Client: The target is a DUF218 domain-containing protein, possibly just one domain of it.

Its sequence is: MIVADGLTDDIHRSDVAVVLGSKVNPNGTPSPRLQARLGRALELYKNGWTPRILVSGGTGVEGVPEGTAMKRWLVSQGVPETAIIVDDQGVDTRATARNTAVLMRAHNLHSAIVVSQYFHISRTKLAFAQEGLTGVGSAHPDYFEARDLYSIAREVPGYVGYLAQR

The starting design, a 79-residue minibinder, is: QLRRIRSTLTTTLHRVFGIVMEVGREVSRRGRRRRGEDTDSDAIDFDNEDEDDEAFPEALELVLPVLAETRARLRAILA

Modelled complex:
Amino acid sequence: MIVADGLTDDIHRSDVAVVLGSKVNPNGTPSPRLQARLGRALELYKNGWTPRILVSGGTGVEGVPEGTAMKRWLVSQGVPETAIIVDDQGVDTRATARNTAVLMRAHNLHSAIVVSQYFHISRTKLAFAQEGLTGVGSAHPDYFEARDLYSIAREVPGYVGYLAQR
Amino acid sequence: QLRRIRSTLTTTLHRVFGIVMEVGREVSRRGRRRRGEDTDSDAIDFDNEDEDDEAFPEALELVLPVLAETRARLRAILA
Repeated sequence: MIVADGLTDDIHRSDVAVVLGSKVNPNGTPSPRLQARLGRALELYKNGWTPRILVSGGTGVEGVPEGTAMKRWLVSQGVPETAIIVDDQGVDTRATARNTAVLMRAHNLHSAIVVSQYFHISRTKLAFAQEGLTGVGSAHPDYFEARDLYSIAREVPGYVGYLAQR
Repeated sequence: QLRRIRSTLTTTLHRVFGIVMEVGREVSRRGRRRRGEDTDSDAIDFDNEDEDDEAFPEALELVLPVLAETRARLRAILA
């Protein structure tokens, strides 16, 4: 169910693509997993599915703000800075959902596509719905690793944990 | 026969998720220790994907024997 949901993109024209953060290297470059997410969001932007991109992340053990690193990468790929909204306080998925709801209201945005790894889509959509952002679309990069097996397994208790919270 | 198959699969699922959670707790505890943080919790950071890199090989090593045992039990039931 979680895997099938994440692998089934739900794309429709939306005001913003929301990219959830992942590891950033100490030199400030996105990890391969994060680059794949950003690449997928770039595709949505370039193909006209979303005119804006919101990048949300925290600061990992390496000390580099993920949102800022994600913006830098997108600018390097030709996305204008004015199309990018940064959330450097998205320290976890629930914080991303909360902050995105606030930022969308502030920018008069009403619809979103969340972009993350396939195994994480279900918990992300749940968090967004719990913050009042229902009916969000989703997209995943074609990026797969052996460690995804562990990630899939732990998303089950993670999803259940989110169901139990408000 | 179907009850035994269902029971076997249910038991395997519980054992696998138990391993996943225990490895996750251990890896998270080790990470907090390396950062000089409090290690008295069993908390797992479900959003720390770096810990997936550390957890995957450890969990796999423990899960593979469980799957092998499950396959043997199912073969015995279906024989």

What is the site like?

Consultant: It combines a largely nonpolar surface, around target Y150, A153 and P157, with a polar, positively charged region that includes K23, R33, R123, R147 and R154. The binder meets it with two helices and the loop between them. Every structure here, and every gain, loss or tie, is computed rather than measured.

Client: The first design changes F to M at position 17 and E to L at position 51. In the binder's first helix, F17 rests against target A153, V156 and P157; in the second, E51 has no lasting contact. Is affinity enhanced over the start?

Consultant: Yes, predicted affinity is enhanced, and both edits carry forward. M17 touches only P157, L51 has no settled partner, and binder D52 gains a salt bridge to target R33 while losing its packing against R154. Neither edit can be credited separately.

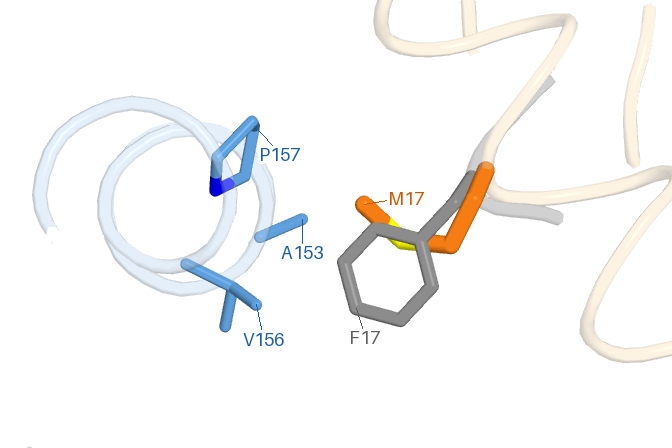
F to M at position 17, with the old side chain gray, the new one orange, and target A153, V156 and P157 blue. Here and below, any dashes link polar atoms that lie close in one sampled model; the text goes by what most predictions agree on, which may be fewer bonds.

Client: Next is F to L at position 46. This loop residue lies against target R154, P157 and G158, and its backbone hydrogen-bonds to R123 and R154. Is this a better binder than the best design so far?

Consultant: No, they are predicted to be on par, so the edit is set aside. L46 keeps both backbone bonds and sits against R123 and G158, which suggests an aromatic ring is dispensable here.

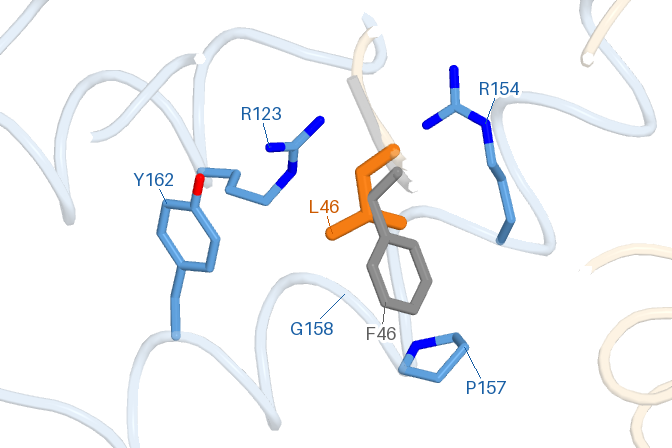
F to L at position 46, with target R123, R154, P157, G158 and Y162.

Client: Take F to R at position 46 with D to Y at position 47. F46 has those same contacts, while D47 touches target D92, hydrogen-bonds to T93 and forms a salt bridge with R123. Is affinity left intact?

Consultant: No, predicted affinity drops sharply, and no reliable binding arrangement emerges. Removing an acid and adding a positive charge near target arginines probably works against the site, though the two effects cannot be separated.

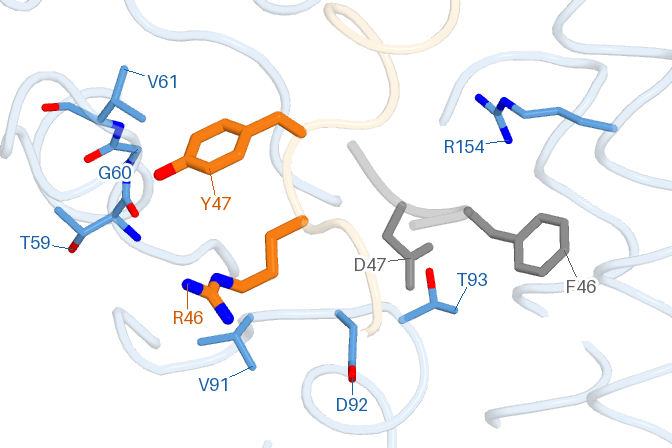
F to R at position 46 and D to Y at position 47, laid onto the earlier pose near target D92, T93 and R154.

Client: How does M to Q at position 17, with D to N at position 52, compare? M17 touches target P157. D52 pairs with target R33 and R154, contacts Y150 and hydrogen-bonds to S151.

Consultant: It is expected to bind far more weakly than the best design so far, and its placement is uncertain. Asparagine lacks the charge for those salt bridges, and glutamine is a more polar neighbour for proline; either could be costly.

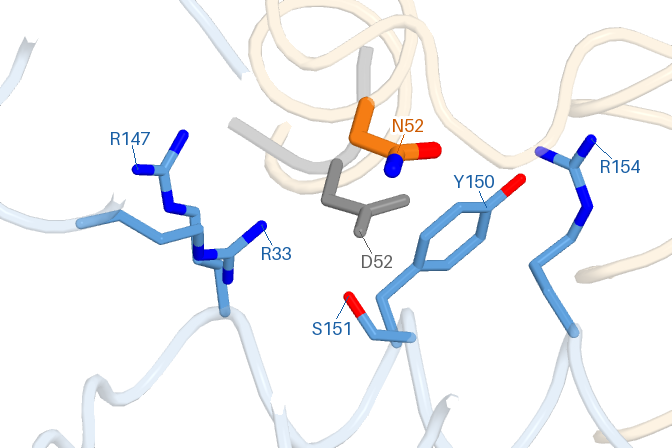
D to N at position 52, with target R33, R147, Y150, S151 and R154.

Client: Consider E to Q at position 26 with F to L at position 46. E26 has no stable target contact, and F46 lies against target R154, P157 and G158. Does this design hold on more tightly?

Consultant: Seemingly yes, by the prediction, and both edits are kept. L46 settles against target R123 and G158. Binder D47 gains a hydrogen bond to target H120, and binder E49 reaches target K23 but loses its salt bridge to R33. Since leucine alone is neutral, Q26 or the combination is the likely cause, though Q26 makes no steady contact.

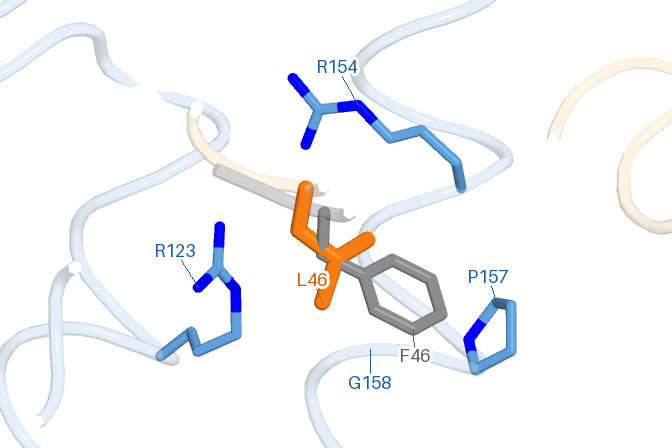
F to L at position 46, with target R123, R154, P157 and G158.

Client: Judge L to T at position 46 with D to N at position 53. L46 touches target R123 and G158 and bonds to R154 through its backbone; D53 only grazes target R147. Does binding drop?

Consultant: Yes, computed binding drops steeply, leaving no dependable pose. Threonine may be too small and polar to replace leucine, and losing an acid near a basic surface may add to the cost.

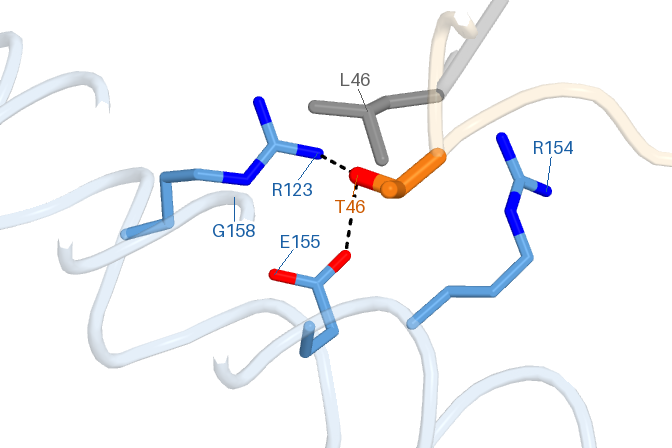
L to T at position 46, with target R123, R154, E155 and G158.

Client: What about V to I at position 20? V20 nestles against target Y150, A153 and R154, with a backbone hydrogen bond to Y150. Is affinity enhanced?

Consultant: No, predicted affinity is greatly diminished. I20 keeps the same partners, but binder L51, which touches target Y150 in the best design so far, loses that contact, and binder D52 shifts its packing from target S151 to Y150. The extra carbon perhaps crowds a snug spot.

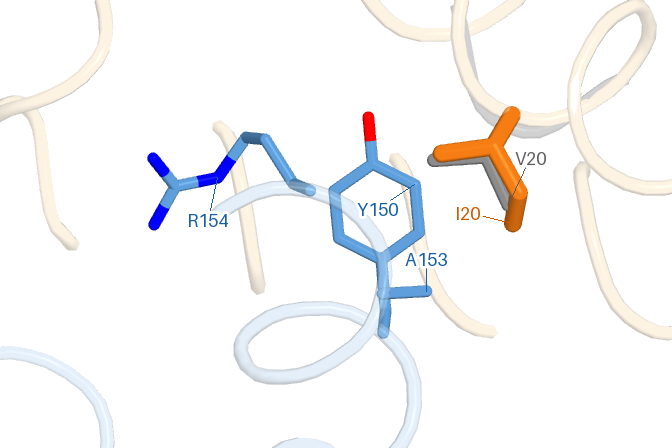
V to I at position 20, with target Y150, A153 and R154.

Client: Now L to F at position 51 and D to E at position 52. L51 leans on target Y150, and D52 engages R33, R154 and S151. Is this the better binder?

Consultant: No, it is modelled as a much poorer one. E52 preserves the salt bridges and hydrogen bond, but F51 finds no regular partner, and binder G24 loses its backbone bond to target Y150. Either larger side chain could be disturbing the fit around that tyrosine.

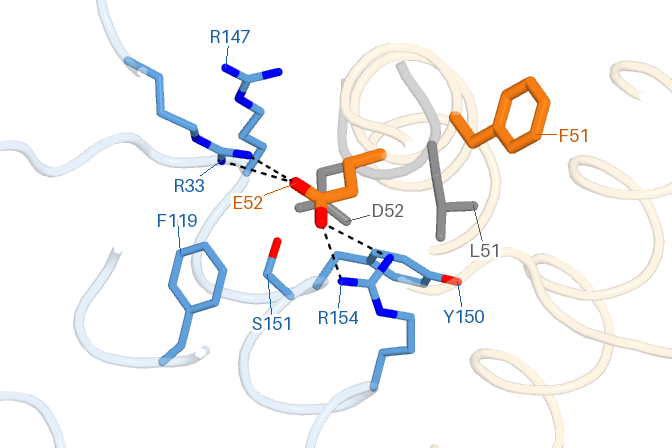
L to F at position 51 and D to E at position 52, with target R33, Y150, S151 and R154.

Client: Another design has D to Y at position 47 and F to L at position 56. D47 bonds to target T93, H120 and R123, while F56 covers target A146, R147, L149 and Y150. Does affinity stay intact?

Consultant: No, it is predicted to fall heavily, and the binder cannot be placed with confidence. Tyrosine cannot supply the salt bridge, and leucine offers less surface than phenylalanine, so both are plausible causes.

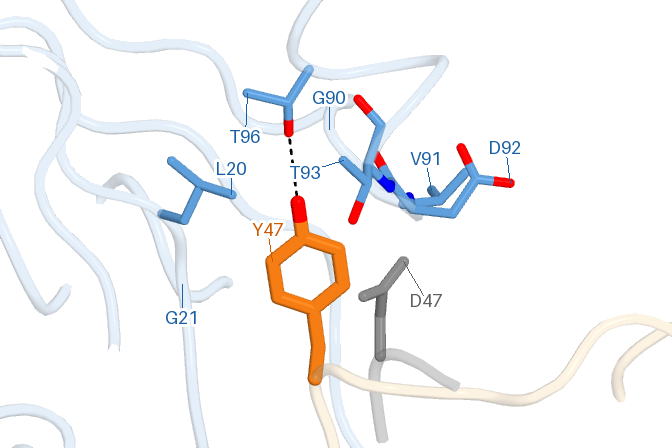
D to Y at position 47, with target V91, D92, T93 and T96.

Client: Describe V to I at position 20 combined with L to F at position 46. V20 sits against target Y150, A153 and R154, and L46 against R123 and G158.

Consultant: In the model it binds far more weakly than the best design so far. I20 retains valine's contacts and F46 regains target P157, while binder D47 loses its bond to target H120. Isoleucine alone brings a large loss, so it is probably enough to explain this one.

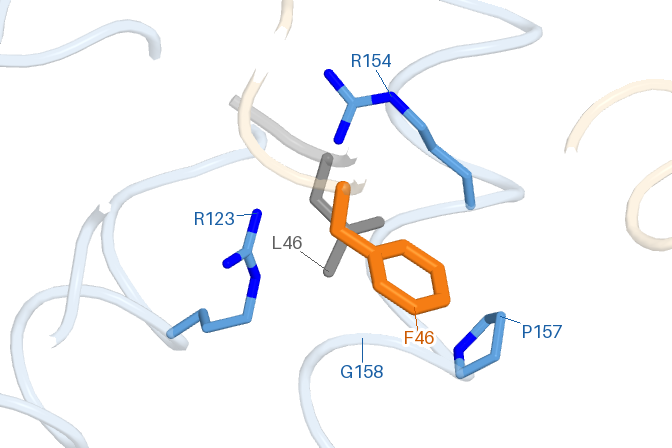
L to F at position 46, with target R123, R154, P157 and G158.

Client: Take D to N at position 52 and F to A at position 56. D52 bonds to target R33, R154 and S151, and F56 touches A146, R147, L149 and Y150. Is the hold tighter?

Consultant: Seemingly not; the predicted grip loosens greatly, with no trustworthy pose to inspect. The design gives up a charge and a broad packing surface together, and either might account for it.

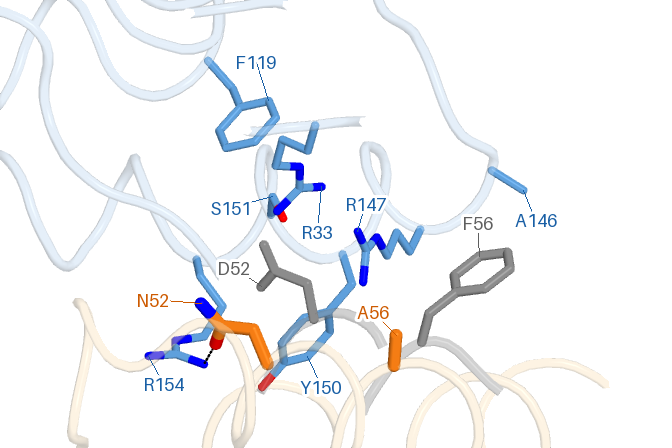
D to N at position 52 and F to A at position 56, with target R33, A146, R147, Y150, S151 and R154.

Client: Judge E to I at position 58, where the glutamate makes no consistent target contact. Does binding drop?

Consultant: No, computed binding holds steady, and the edit is not adopted. I58 also stays out of the interface, which probably explains the tie.

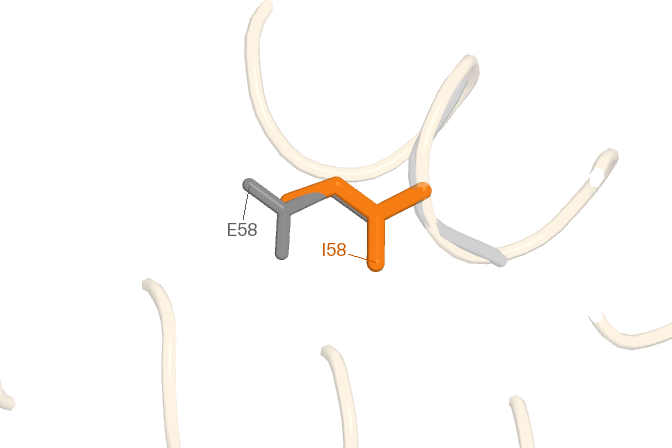
E to I at position 58, with no target residue close enough to draw.

Client: And G to Q at position 31? That glycine, in the first helix, has no regular target partner either. Is affinity enhanced?

Consultant: Yes, predicted affinity is enhanced, making this the best design so far. Q31 forms no lasting contact, so the interface does not explain the gain. Glutamine favors helices more than glycine does and may steady this one.

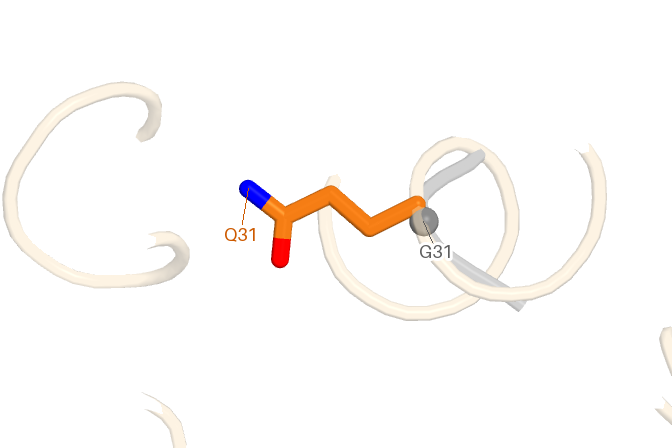
G to Q at position 31, with no target residue near enough to show.

Client: Consider D to E at position 47. D47 touches target D92, pairs with R123, and hydrogen-bonds to H120 and to both the backbone and side chain of T93. Is affinity intact?

Consultant: No, modelled affinity drops. E47 keeps the salt bridge and the bond to T93's side chain but loses those to H120 and T93's backbone. Binder L46 also loses its backbone bond to target R154. The charge suits, but the side chain seems too long.

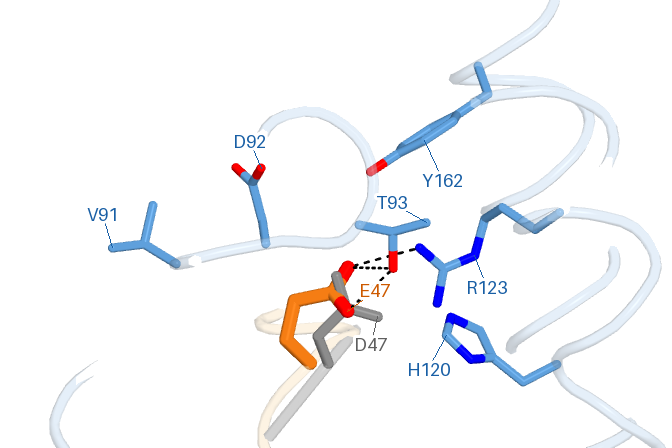
D to E at position 47, with target D92, T93, H120 and R123.

Client: How does E to D at position 49, with A to I at position 59, compare? E49 hydrogen-bonds to target S22, S31 and the K23 backbone, touches R33 and pairs with R147. A59 rests on target Y150.

Consultant: It is predicted to bind much more weakly. D49 forms salt bridges with R33 and R147 but loses the bonds to S22, S31 and K23, while I59 still touches Y150. Shorter reach, added bulk beside the tyrosine, or both may be responsible.

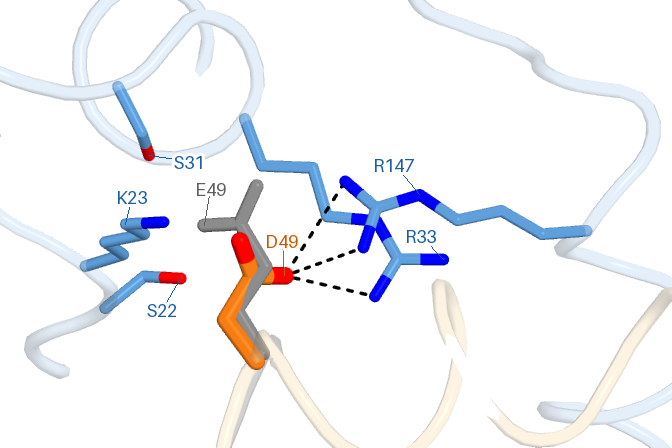
E to D at position 49, with target S22, K23, S31, R33 and R147.

Client: Which design comes out best overall?

Consultant: The one carrying M17, Q26, Q31, L46 and L51. It is predicted to bind far better than the start, with a confidently modelled interface.

Its sequence is: QLRRIRSTLTTTLHRVMGIVMEVGRQVSRRQRRRRGEDTDSDAIDLDNEDLDDEAFPEALELVLPVLAETRARLRAILA

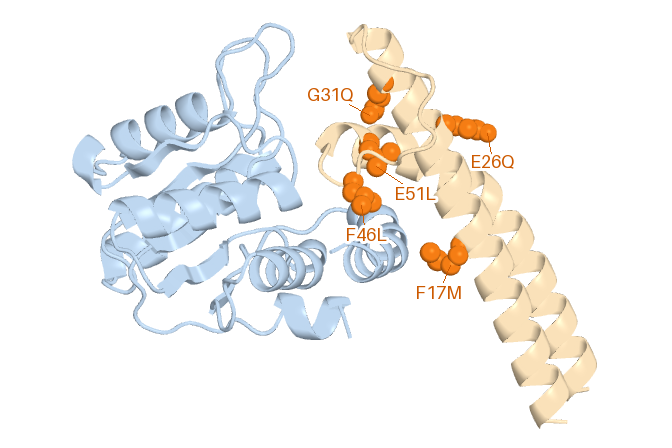
The final complex, with the target pale blue, the binder pale orange, and side chains that differ from the start as orange spheres.

Client: What does this target want from a binder?

Consultant: The predictions favor acids of suitable length facing the basic region: binder D47 at target T93, H120 and R123, binder E49 at target S22, K23, S31 and R147, and binder D52 at target R33, S151 and R154. Of these, only position 47 is edited alone, so its evidence is clearest.

They also favor closely fitted nonpolar side chains: binder V20, L51, F56 and A59 around target Y150, binder M17 and M21 on target P157, and leucine or phenylalanine at binder position 46. Outside the interface, glutamine is favored at position 31 and possibly at 26.

They disfavor even the small step up to isoleucine at position 20. With less certainty, because those edits come in pairs, they argue against neutralizing the interface acids, making position 17 or 46 polar, shrinking F56, or adding bulk at position 51 or 59.